# A nanobody against a DUF2528 family protein, swap by swap

Our starting design was a 126-residue nanobody that sat with its CDR3 loop along a strand of its target, a DUF2528 family protein from Pseudomonadota.

The target: MSNIKTYAVKATWFNDAEVTLQVDLDLLTTELATEINTFWSSADSRLAAEDDDVVRAVIRMFGARAISLAMEQGGWDFSNQAYVVGLRTAQEVIDSYGEGWPNAKDLGISVIHAAAESVGFDDVELEAA

The starting nanobody: QVQLQESGGGLVQPGSSLRLSCAASGFTFEDFDMHWVRQAPGKGPEWVSIIYEDGGDTNYATSVKGRFSISRDNPSKTLYLQMNSLRPEDSAVYYCARAAITVYEEDGETEEKGYRGQGTQVTVSS

Folding the sequences together gives this model.
């Protein structure tokens, strides 16, 4: 039985940058997500930002790192990757952490689409105090 | 209210060093990845560097790698950029920035925006 859901993680501060993730929820369980989230600092804030949904907190953290890695590498622009192909990209994201994450196939996150250019600016104004 | 304020820019000669600072307030600074971005006149903005919220990892644009160093001091809510071996092509307004990151499960558009300061001018000229 496969319990795969699709998520998009979007960053908005320059041009919109986005990765689309297929997540196998039989692998990325609440228990595993909790282990990952609590390994890294600011775990409570990440959890609160996703209404105490630790799986979403981990997905957000992963997606944000993927976008940053893409920008470092000069941008990613691909779509419609099969789940198995997207595990290779996910492994690159995991490797950028060095520790604190299982291998991509055990984590259950696959990067199937990315639209993340190196930089563009959606201008934001400094909000008044 | 999220506020970011850059300082430390100036006019320097090629080969000089500068250290930029960014004072943050209105949010839990240590919970966010922070970035430096720069924009030269007549050009689009260029991402310069990131420091991840864990404080240990950093990454840099190829154009500045080996010359610039990003750091943060979470107790003082301050982000830094040490710029060494400055070149005329480094001339720009430098911004510190915090991205808006959103997770959604279907196609959608977000109206959330990131934050940046007003910038500090760096001019490298002989």
């Amino acid at each position: 039985m496969s319990n795969i859901k699709t998520y998009a993680v979007k960053a908005t501060w320059f041009n919109d940058a986005e990765v689309t993730l297929q997540v196998d929820l039989d692998l990325l369980t609440t228990e595993l997500a909790t282990e990952i989230n609590t390994f890294w600092s600011s775990a409570d804030s990440r959890l609160a930002a996703e209404d105490d949904d630790v799986v979403r907190a981990v997905i957000r953290m992963f997606g944000a790192r993927a976008i940053s890695l893409a920008m470092e590498q000069g941008g990613w622009d691909f779509s419609n990757q099969a789940y198995v192909v997207g595990l290779r990209t996910a492994q690159e994201v995991i490797d950028s952490y060095g520790e604190g994450w299982p291998n991509a196939k055990d984590l259950g996150i696959s990067v199937i689409h990315a639209a993340a250019e190196s930089v563009g600016f959606d201008d934001v104004e400094l909000e008044a105090a | 209210q999220v506020q970011l304020q850059e300082s430390g820019g100036g006019l320097v000669q090629p080969g000089s060093s500068l250290r930029l600072s960014c004072a943050a307030s209105g949010f839990t600074f240590e919970d966010f990845d922070m970035h430096w971005v720069r924009q030269a006149p007549g050009k689009g903005p260029e991402w310069v560097s990131i420091i991840y919220e864990d404080g240990g990892d950093t990454n840099y644009a190829t154009s500045v790698k080996g010359r610039f160093s990003i750091s943060r001091d979470n107790p003082s809510k301050t982000l830094y950029l040490q710029m060494n071996s400055l070149r005329p092509e480094d001339s720009a307004v430098y911004y510190c920035a915090r991205a808006a990151i959103t997770v959604y499960e279907e196609d959608g558009e977000t109206e959330e925006k990131g934050y940046r300061g007003q910038g500090t001018q760096v001019t490298v000229s002989s």

Every structure here was modeled, and every outcome was predicted from those models rather than measured. Numbering is sequential along each chain, with no antibody scheme.

Binder residues Ala100, Thr102 and Tyr104 paired backbone to backbone with target Thr12, Lys10 and Ala8. The binder's His35, Val37 and Trp47 gathered around target Trp13, while its acidic Glu53, Asp57 and Glu105 met positively charged side chains. Each mutant was compared with the parent sequence, meaning the best design up to that point.

## 1. H35V + G114L

The mutant H35V + G114L came out behind in the prediction. Binder His35 had rested against target Trp13, and Gly114 had made a backbone hydrogen bond with target Thr12. Valine offers less surface to a tryptophan ring, and leucine may have crowded the backbone pairing, but the mutant could not be placed reliably.

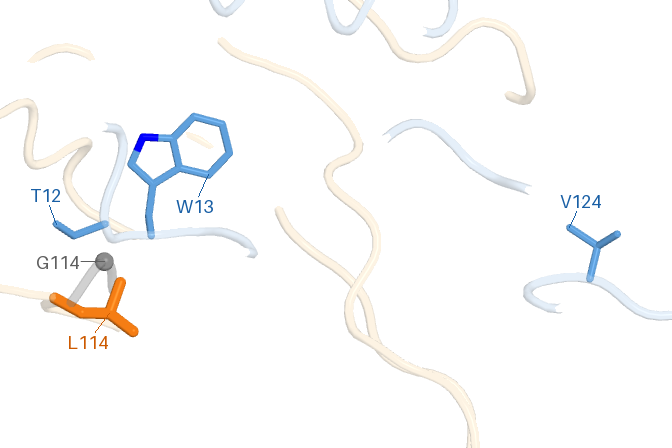
G114L is shown with the old residue in gray, the new one in orange, and target Thr12, Trp13 and Val124 in blue. Dashes in these pictures mark polar contacts in a single prediction; some don't hold up in repeat predictions, and the text doesn't count them.

## 2. I101Q + G114I

With I101Q + G114I, the nanobody ranked worse. Its Ile101 had nestled against target Ala11, Arg60 and Ala64, where a polar glutamine would plausibly be less comfortable. The other swap added a branched side chain beside target Thr12. No dependable binding geometry emerged to tell these effects apart.

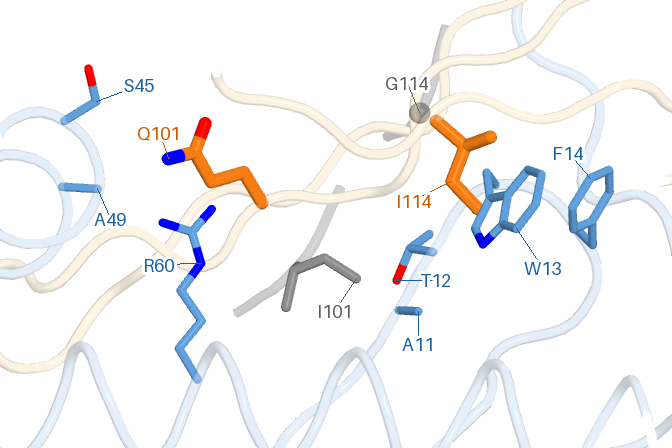
I101Q + G114I is laid onto the parent's pose, near target Ala11, Thr12, Trp13 and Arg60.

## 3. E105D + G114A

Next, E105D + G114A gave a poorer predicted binder. Binder Glu105 had formed salt bridges with target Lys5 and Arg56 and leaned on Tyr7. Aspartate kept the charge with a shorter reach, and alanine added just a methyl group at binder position 114. Even these modest changes left the docking uncertain.

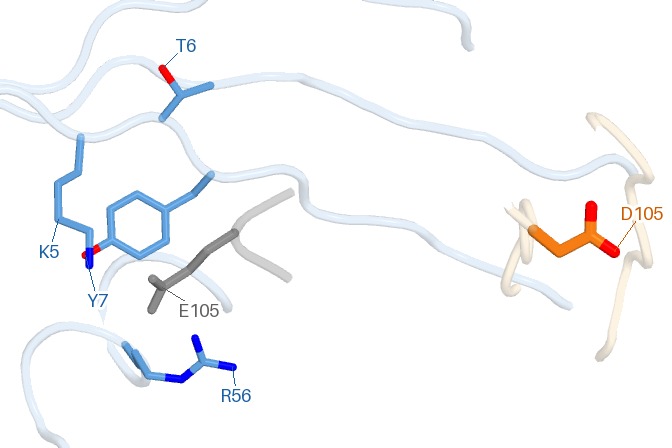
E105D is overlaid on the parent's pose, with target Lys5, Thr6, Tyr7 and Arg56.

## 4. I101D + Y115S

The predicted effect of I101D + Y115S was negative. Aspartate might seem a good partner for target Arg60, but binder Ile101 had supplied nonpolar contact, and burying a charge is costly. Serine also removed the binder ring that had touched target Glu127. Either could have mattered, and the new contacts were unresolved.

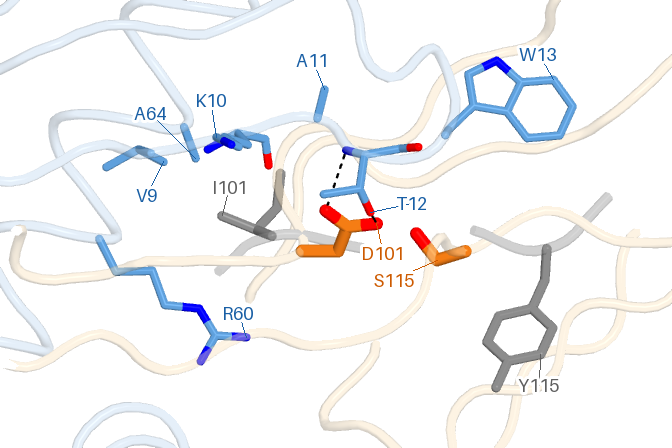
I101D + Y115S appears with target residues including Ala11, Arg60 and Ala64.

## 5. D57V + G114V

D57V + G114V was predicted to bind worse. Binder Asp57 had formed a salt bridge with target Arg65, which valine cannot do, and the valine at 114 added bulk where the backbone had approached target Thr12. Without a trustworthy arrangement for the mutant, both remained possible causes.

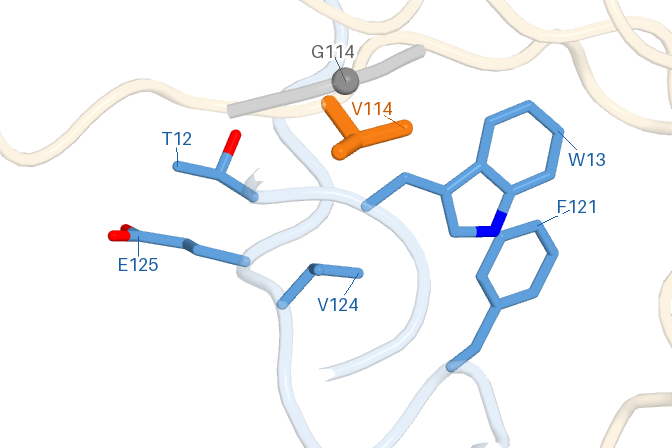
G114V is drawn with target Thr12, Trp13, Phe121, Val124 and Glu125.

## 6. E30L + A100T

The pair E30L + A100T ranked worse than the parent sequence. Binder Glu30 had only grazed target Ser42, whereas Ala100 had bonded to the backbone of target Thr12. Crowding by the branched threonine therefore seemed the likelier cause, although the modeled complex was too uncertain to confirm it.

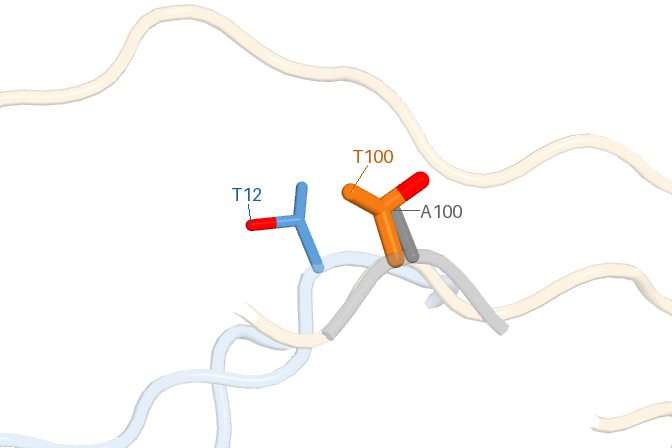
A100T is shown beside target Thr12.

## 7. E105Y + G114Y

Introducing tyrosines through E105Y + G114Y left the design behind in the prediction. Binder position 105 lost the charge that had paired with target Lys5 and Arg56, and a large ring replaced the glycine by target Thr12. Lost attraction and crowding were both plausible, and no clear binding mode appeared.

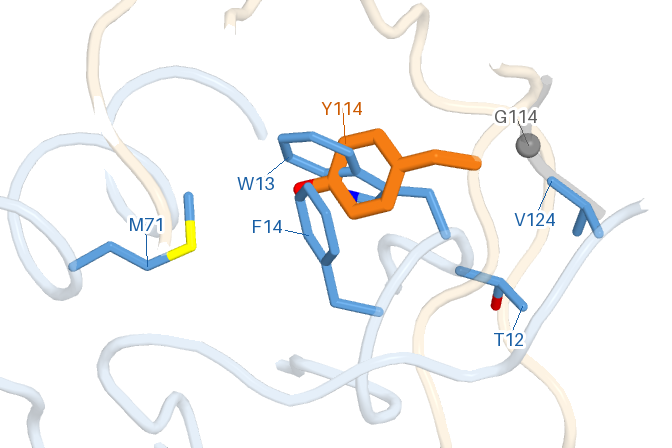
G114Y is superimposed on the parent's pose, among target Thr12, Trp13, Phe14, Met71 and Val124.

## 8. I101W + Y104Q

I101W + Y104Q was a poorer predicted binder. Tryptophan kept binder position 101 hydrophobic but may have been too large for the space by target Arg60 and Ala64. Glutamine removed the ring that had lain across target Ala8 and Lys10. Where this mutant would sit was unclear.

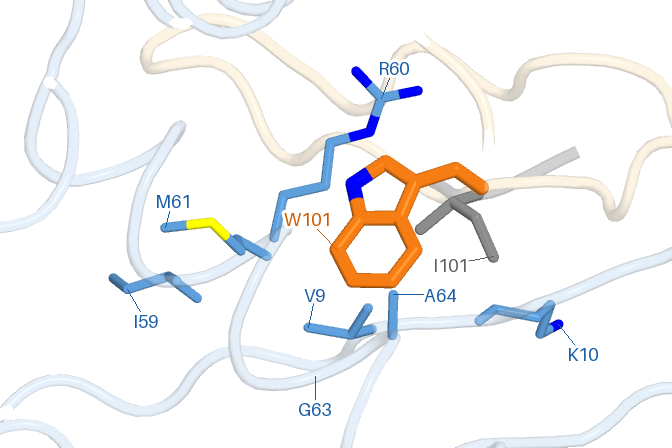
I101W is laid onto the parent's pose, with target Val9, Lys10, Ile59, Arg60 and Ala64.

## 9. A100G + Y104R

A100G + Y104R came out far ahead in the prediction and became the parent sequence. Both binder positions kept their backbone hydrogen bonds. Arg104 gave up the tyrosine's contact with target Lys10, stayed against Ala8 and formed a salt bridge with Glu18.

Elsewhere, binder Pro45 gained a backbone bond to target Gly120, and binder Thr102 and Val103 met target Lys10 and Glu50, respectively. Binder Ile101 lost touch with target Ala64, as did Val103 with target Tyr7. The new charge pair was an appealing explanation, but glycine may also have eased the strand pairing, and neither swap was tested alone.

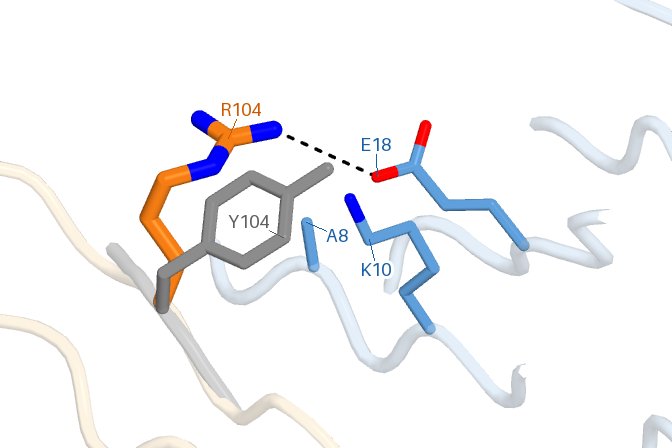
Y104R is shown with target Ala8, Lys10 and Glu18.

## 10. Y52E + R104L

Against this parent, Y52E + R104L ranked far worse. Binder Tyr52 had lain against target Arg65 and Ser68 and hydrogen-bonded to the serine. Glutamate removed that aromatic surface, while leucine at 104 could not sustain the salt bridge to target Glu18. Both losses may have contributed, and no convincing complex was found.

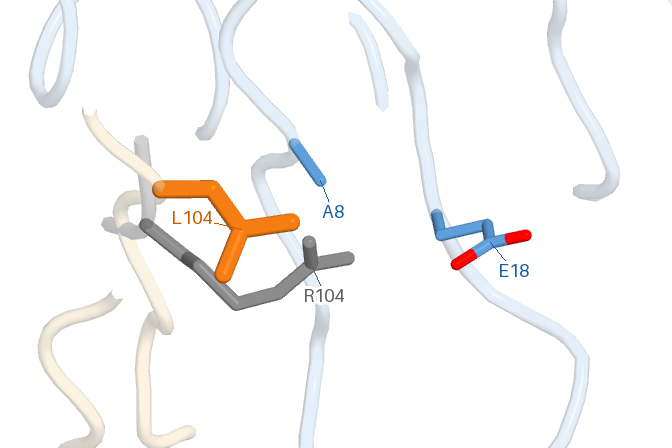
R104L appears beside target Ala8 and Glu18.

## 11. Y52F + E105D

For Y52F + E105D, the predicted effect was negative. Lacking a hydroxyl, binder Phe52 lost the hydrogen bond to target Ser68; it also left Arg65 and lay against Ser68, Leu69 and Glu72. Binder Asp105 kept its salt bridges to target Lys5 and Arg56.

The surroundings rearranged too: binder Asp31 traded target Ser45 for Ser41, binder Asp33 and Glu53 reached target Ser68 and Arg65, and binder Pro45 lost its bond to target Gly120. The missing hydroxyl was one suspect, but the shorter acid could not be cleared.

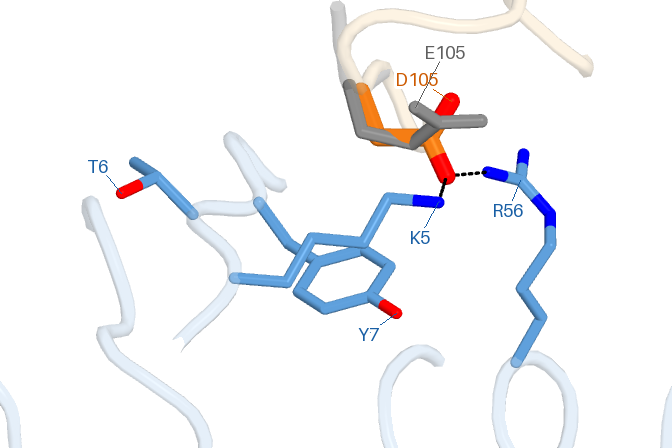
E105D is drawn among target Lys5, Thr6, Tyr7 and Arg56.

## 12. F32Y + I50N

F32Y + I50N was predicted to bind better, and both swaps were carried forward. Binder Ile50 had simply touched target Ser68, whereas Asn50 hydrogen-bonded to it, a natural match of amide and hydroxyl. The backbone of binder Tyr60 gained a bond to target Glu72, and that of binder Gly114 lost one to target Glu127. Binder position 32 made no lasting contact before or after, so the contacts pointed toward Asn50, though Tyr32 may have helped indirectly.

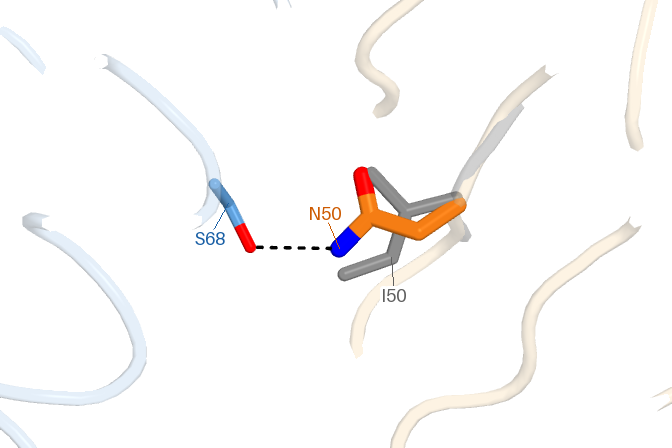
I50N is shown next to target Ser68.

## 13. V103Q + T110H

The mutant V103Q + T110H fell far behind in the prediction. Binder Val103 had fitted among target Val9, Glu50, Arg56 and Arg60, and binder Thr110 had hydrogen-bonded to that same Glu50 and Arg56. Larger side chains may have overfilled this shared site, but their positions could not be established.

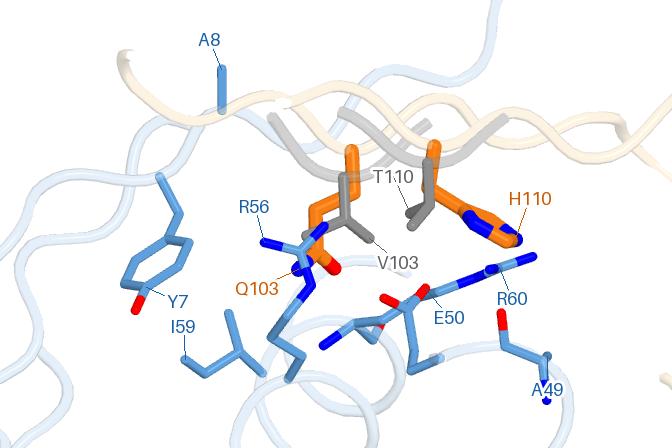
V103Q + T110H appears with target residues including Tyr7, Glu50, Arg56 and Arg60.

## 14. E105W + Y115M

E105W + Y115M made a far poorer predicted binder, with no reliable placement on the target. Binder Tyr115 had no persistent target contact in the parent sequence, so suspicion fell mainly on position 105. There a bulky, neutral ring replaced the acid that had bridged target Lys5 and Arg56.

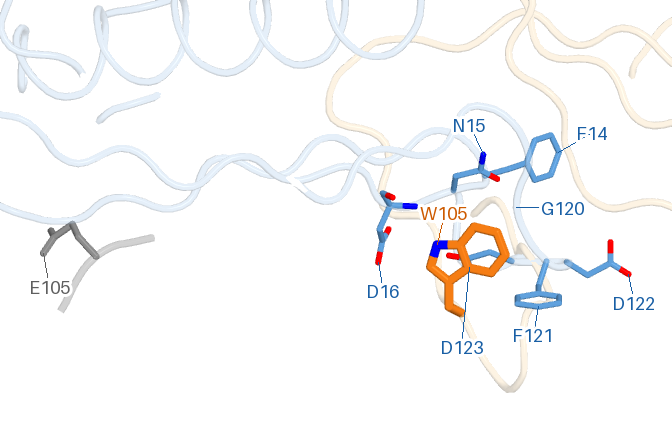
E105W is overlaid on the parent's pose, with target Phe14, Asn15, Asp16, Phe121 and Asp122.

## 15. E53D + Y115R

With E53D + Y115R, the design ranked far worse. Binder Glu53 had hydrogen-bonded to target Ser41 and paired with Arg46, and aspartate may have fallen short of them. Arginine at binder position 115 might have disturbed the loop. The mutant's geometry was uncertain, and the old contacts did not fully explain so large a drop.

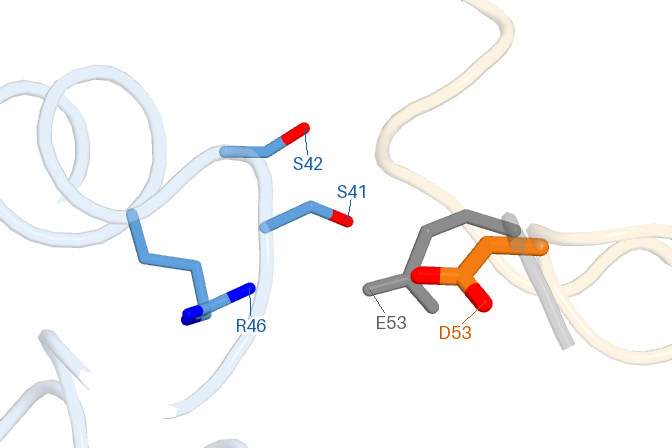
E53D is shown with target Ser41, Ser42 and Arg46.

## 16. G100T + V103L

The predicted effect of G100T + V103L was strongly negative. Both swaps enlarged residues along the binder's paired strand, one facing target Thr12 and the other among target Val9, Glu50, Arg56 and Arg60. Leucine is hydrophobic like valine, so size or shape seemed the likely problem, though modeling gave no settled complex.

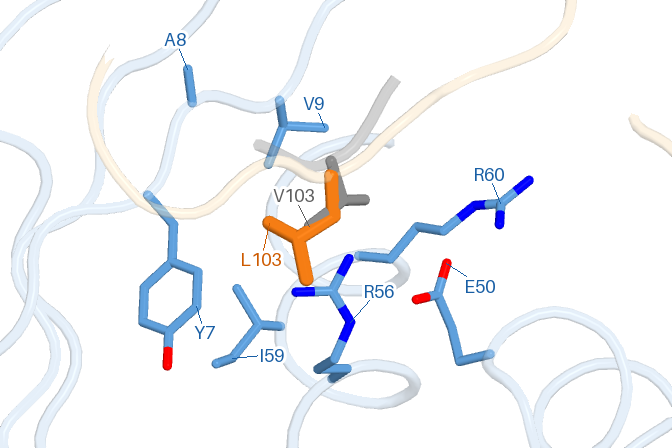
V103L is drawn with target Val9, Glu50, Arg56, Ile59 and Arg60.

## 17. E53T + R104M

E53T + R104M was predicted to bind far worse. Binder Thr53 only brushed target Ser41 and lost the salt bridge to Arg46. Binder Met104 kept the backbone bond to target Ala8 and lay against Ala8 and Lys10, but lost Glu18. Binder Thr102 and Glu105 also lost packing against target Lys10 and Lys5. Since the backbone pairing survived, the missing charge pairs were the likeliest cause.

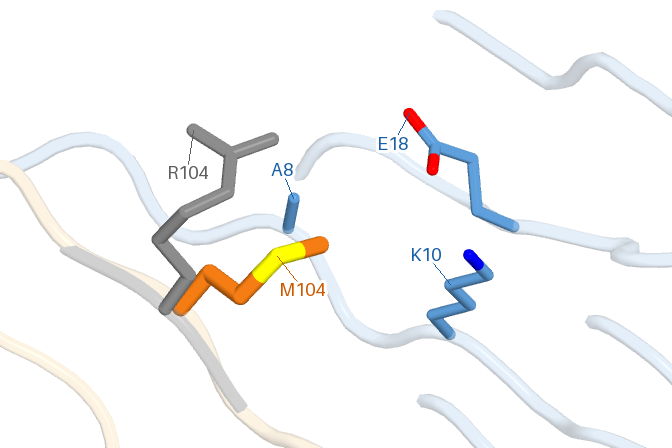
R104M appears with target Ala8, Lys10 and Glu18.

## 18. D57F + A97V

D57F + A97V ranked about level with the parent sequence, which was retained. Binder Phe57 rested against target Arg65 in place of the salt bridge, and binder Val97 made fuller contact with target Trp13 than alanine had. Binder Gly114 regained its backbone bond to target Glu127, while binder Tyr52 lost packing against target Ser68. Gains and losses may have canceled, or neither swap mattered much.

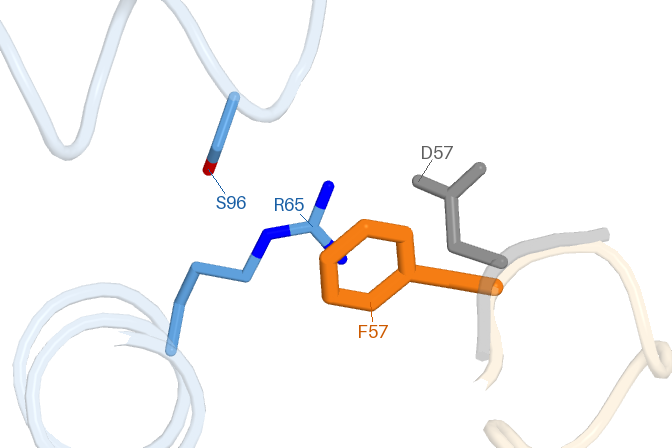
D57F is shown with target Arg65 and Ser96.

## What the target wanted from a binder

The best design came from mutant 12 and carried F32Y + I50N + A100G + Y104R. It was predicted to bind far better than the start, with a confidently modeled interface.

Its sequence: QVQLQESGGGLVQPGSSLRLSCAASGFTFEDYDMHWVRQAPGKGPEWVSNIYEDGGDTNYATSVKGRFSISRDNPSKTLYLQMNSLRPEDSAVYYCARAGITVREEDGETEEKGYRGQGTQVTVSS

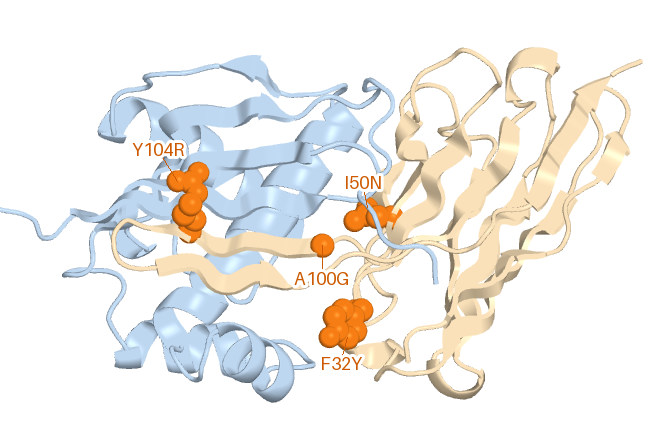
The whole final complex is shown with the target in pale blue, the binder in pale orange, and the side chains that differ from the start as orange spheres.

So what did the predictions favor? Because swaps came in pairs, each preference is an inference. At the center was a CDR3 strand paired with target Ala8, Lys10 and Thr12. The best version had glycine at binder position 100, the branched hydrophobic Ile101 and Val103, a positive Arg104 for target Glu18, and a negative Glu105 for target Lys5 and Arg56.

Around that strand, the predictions favored a long acid at binder position 53 for target Arg46, a hydrogen-bonding Asn50 and aromatic Tyr52 by target Ser68, and a small polar Thr110 by target Glu50 and Arg56. Binder His35, Val37 and Trp47 surrounded target Trp13. Binder position 57 tolerated a ring in place of its acid, at least alongside A97V.

The predictions ran against every mutant that replaced binder Gly114, Ile101 or Val103, put threonine at 100, or removed the charge at 53, 104 or 105. Those that shortened the acids at 53 or 105 also fell behind, as did those replacing Tyr115, whose role stayed unclear. Overall, they favored an uncrowded backbone pairing, flanked by complementary charges long enough to reach their partners.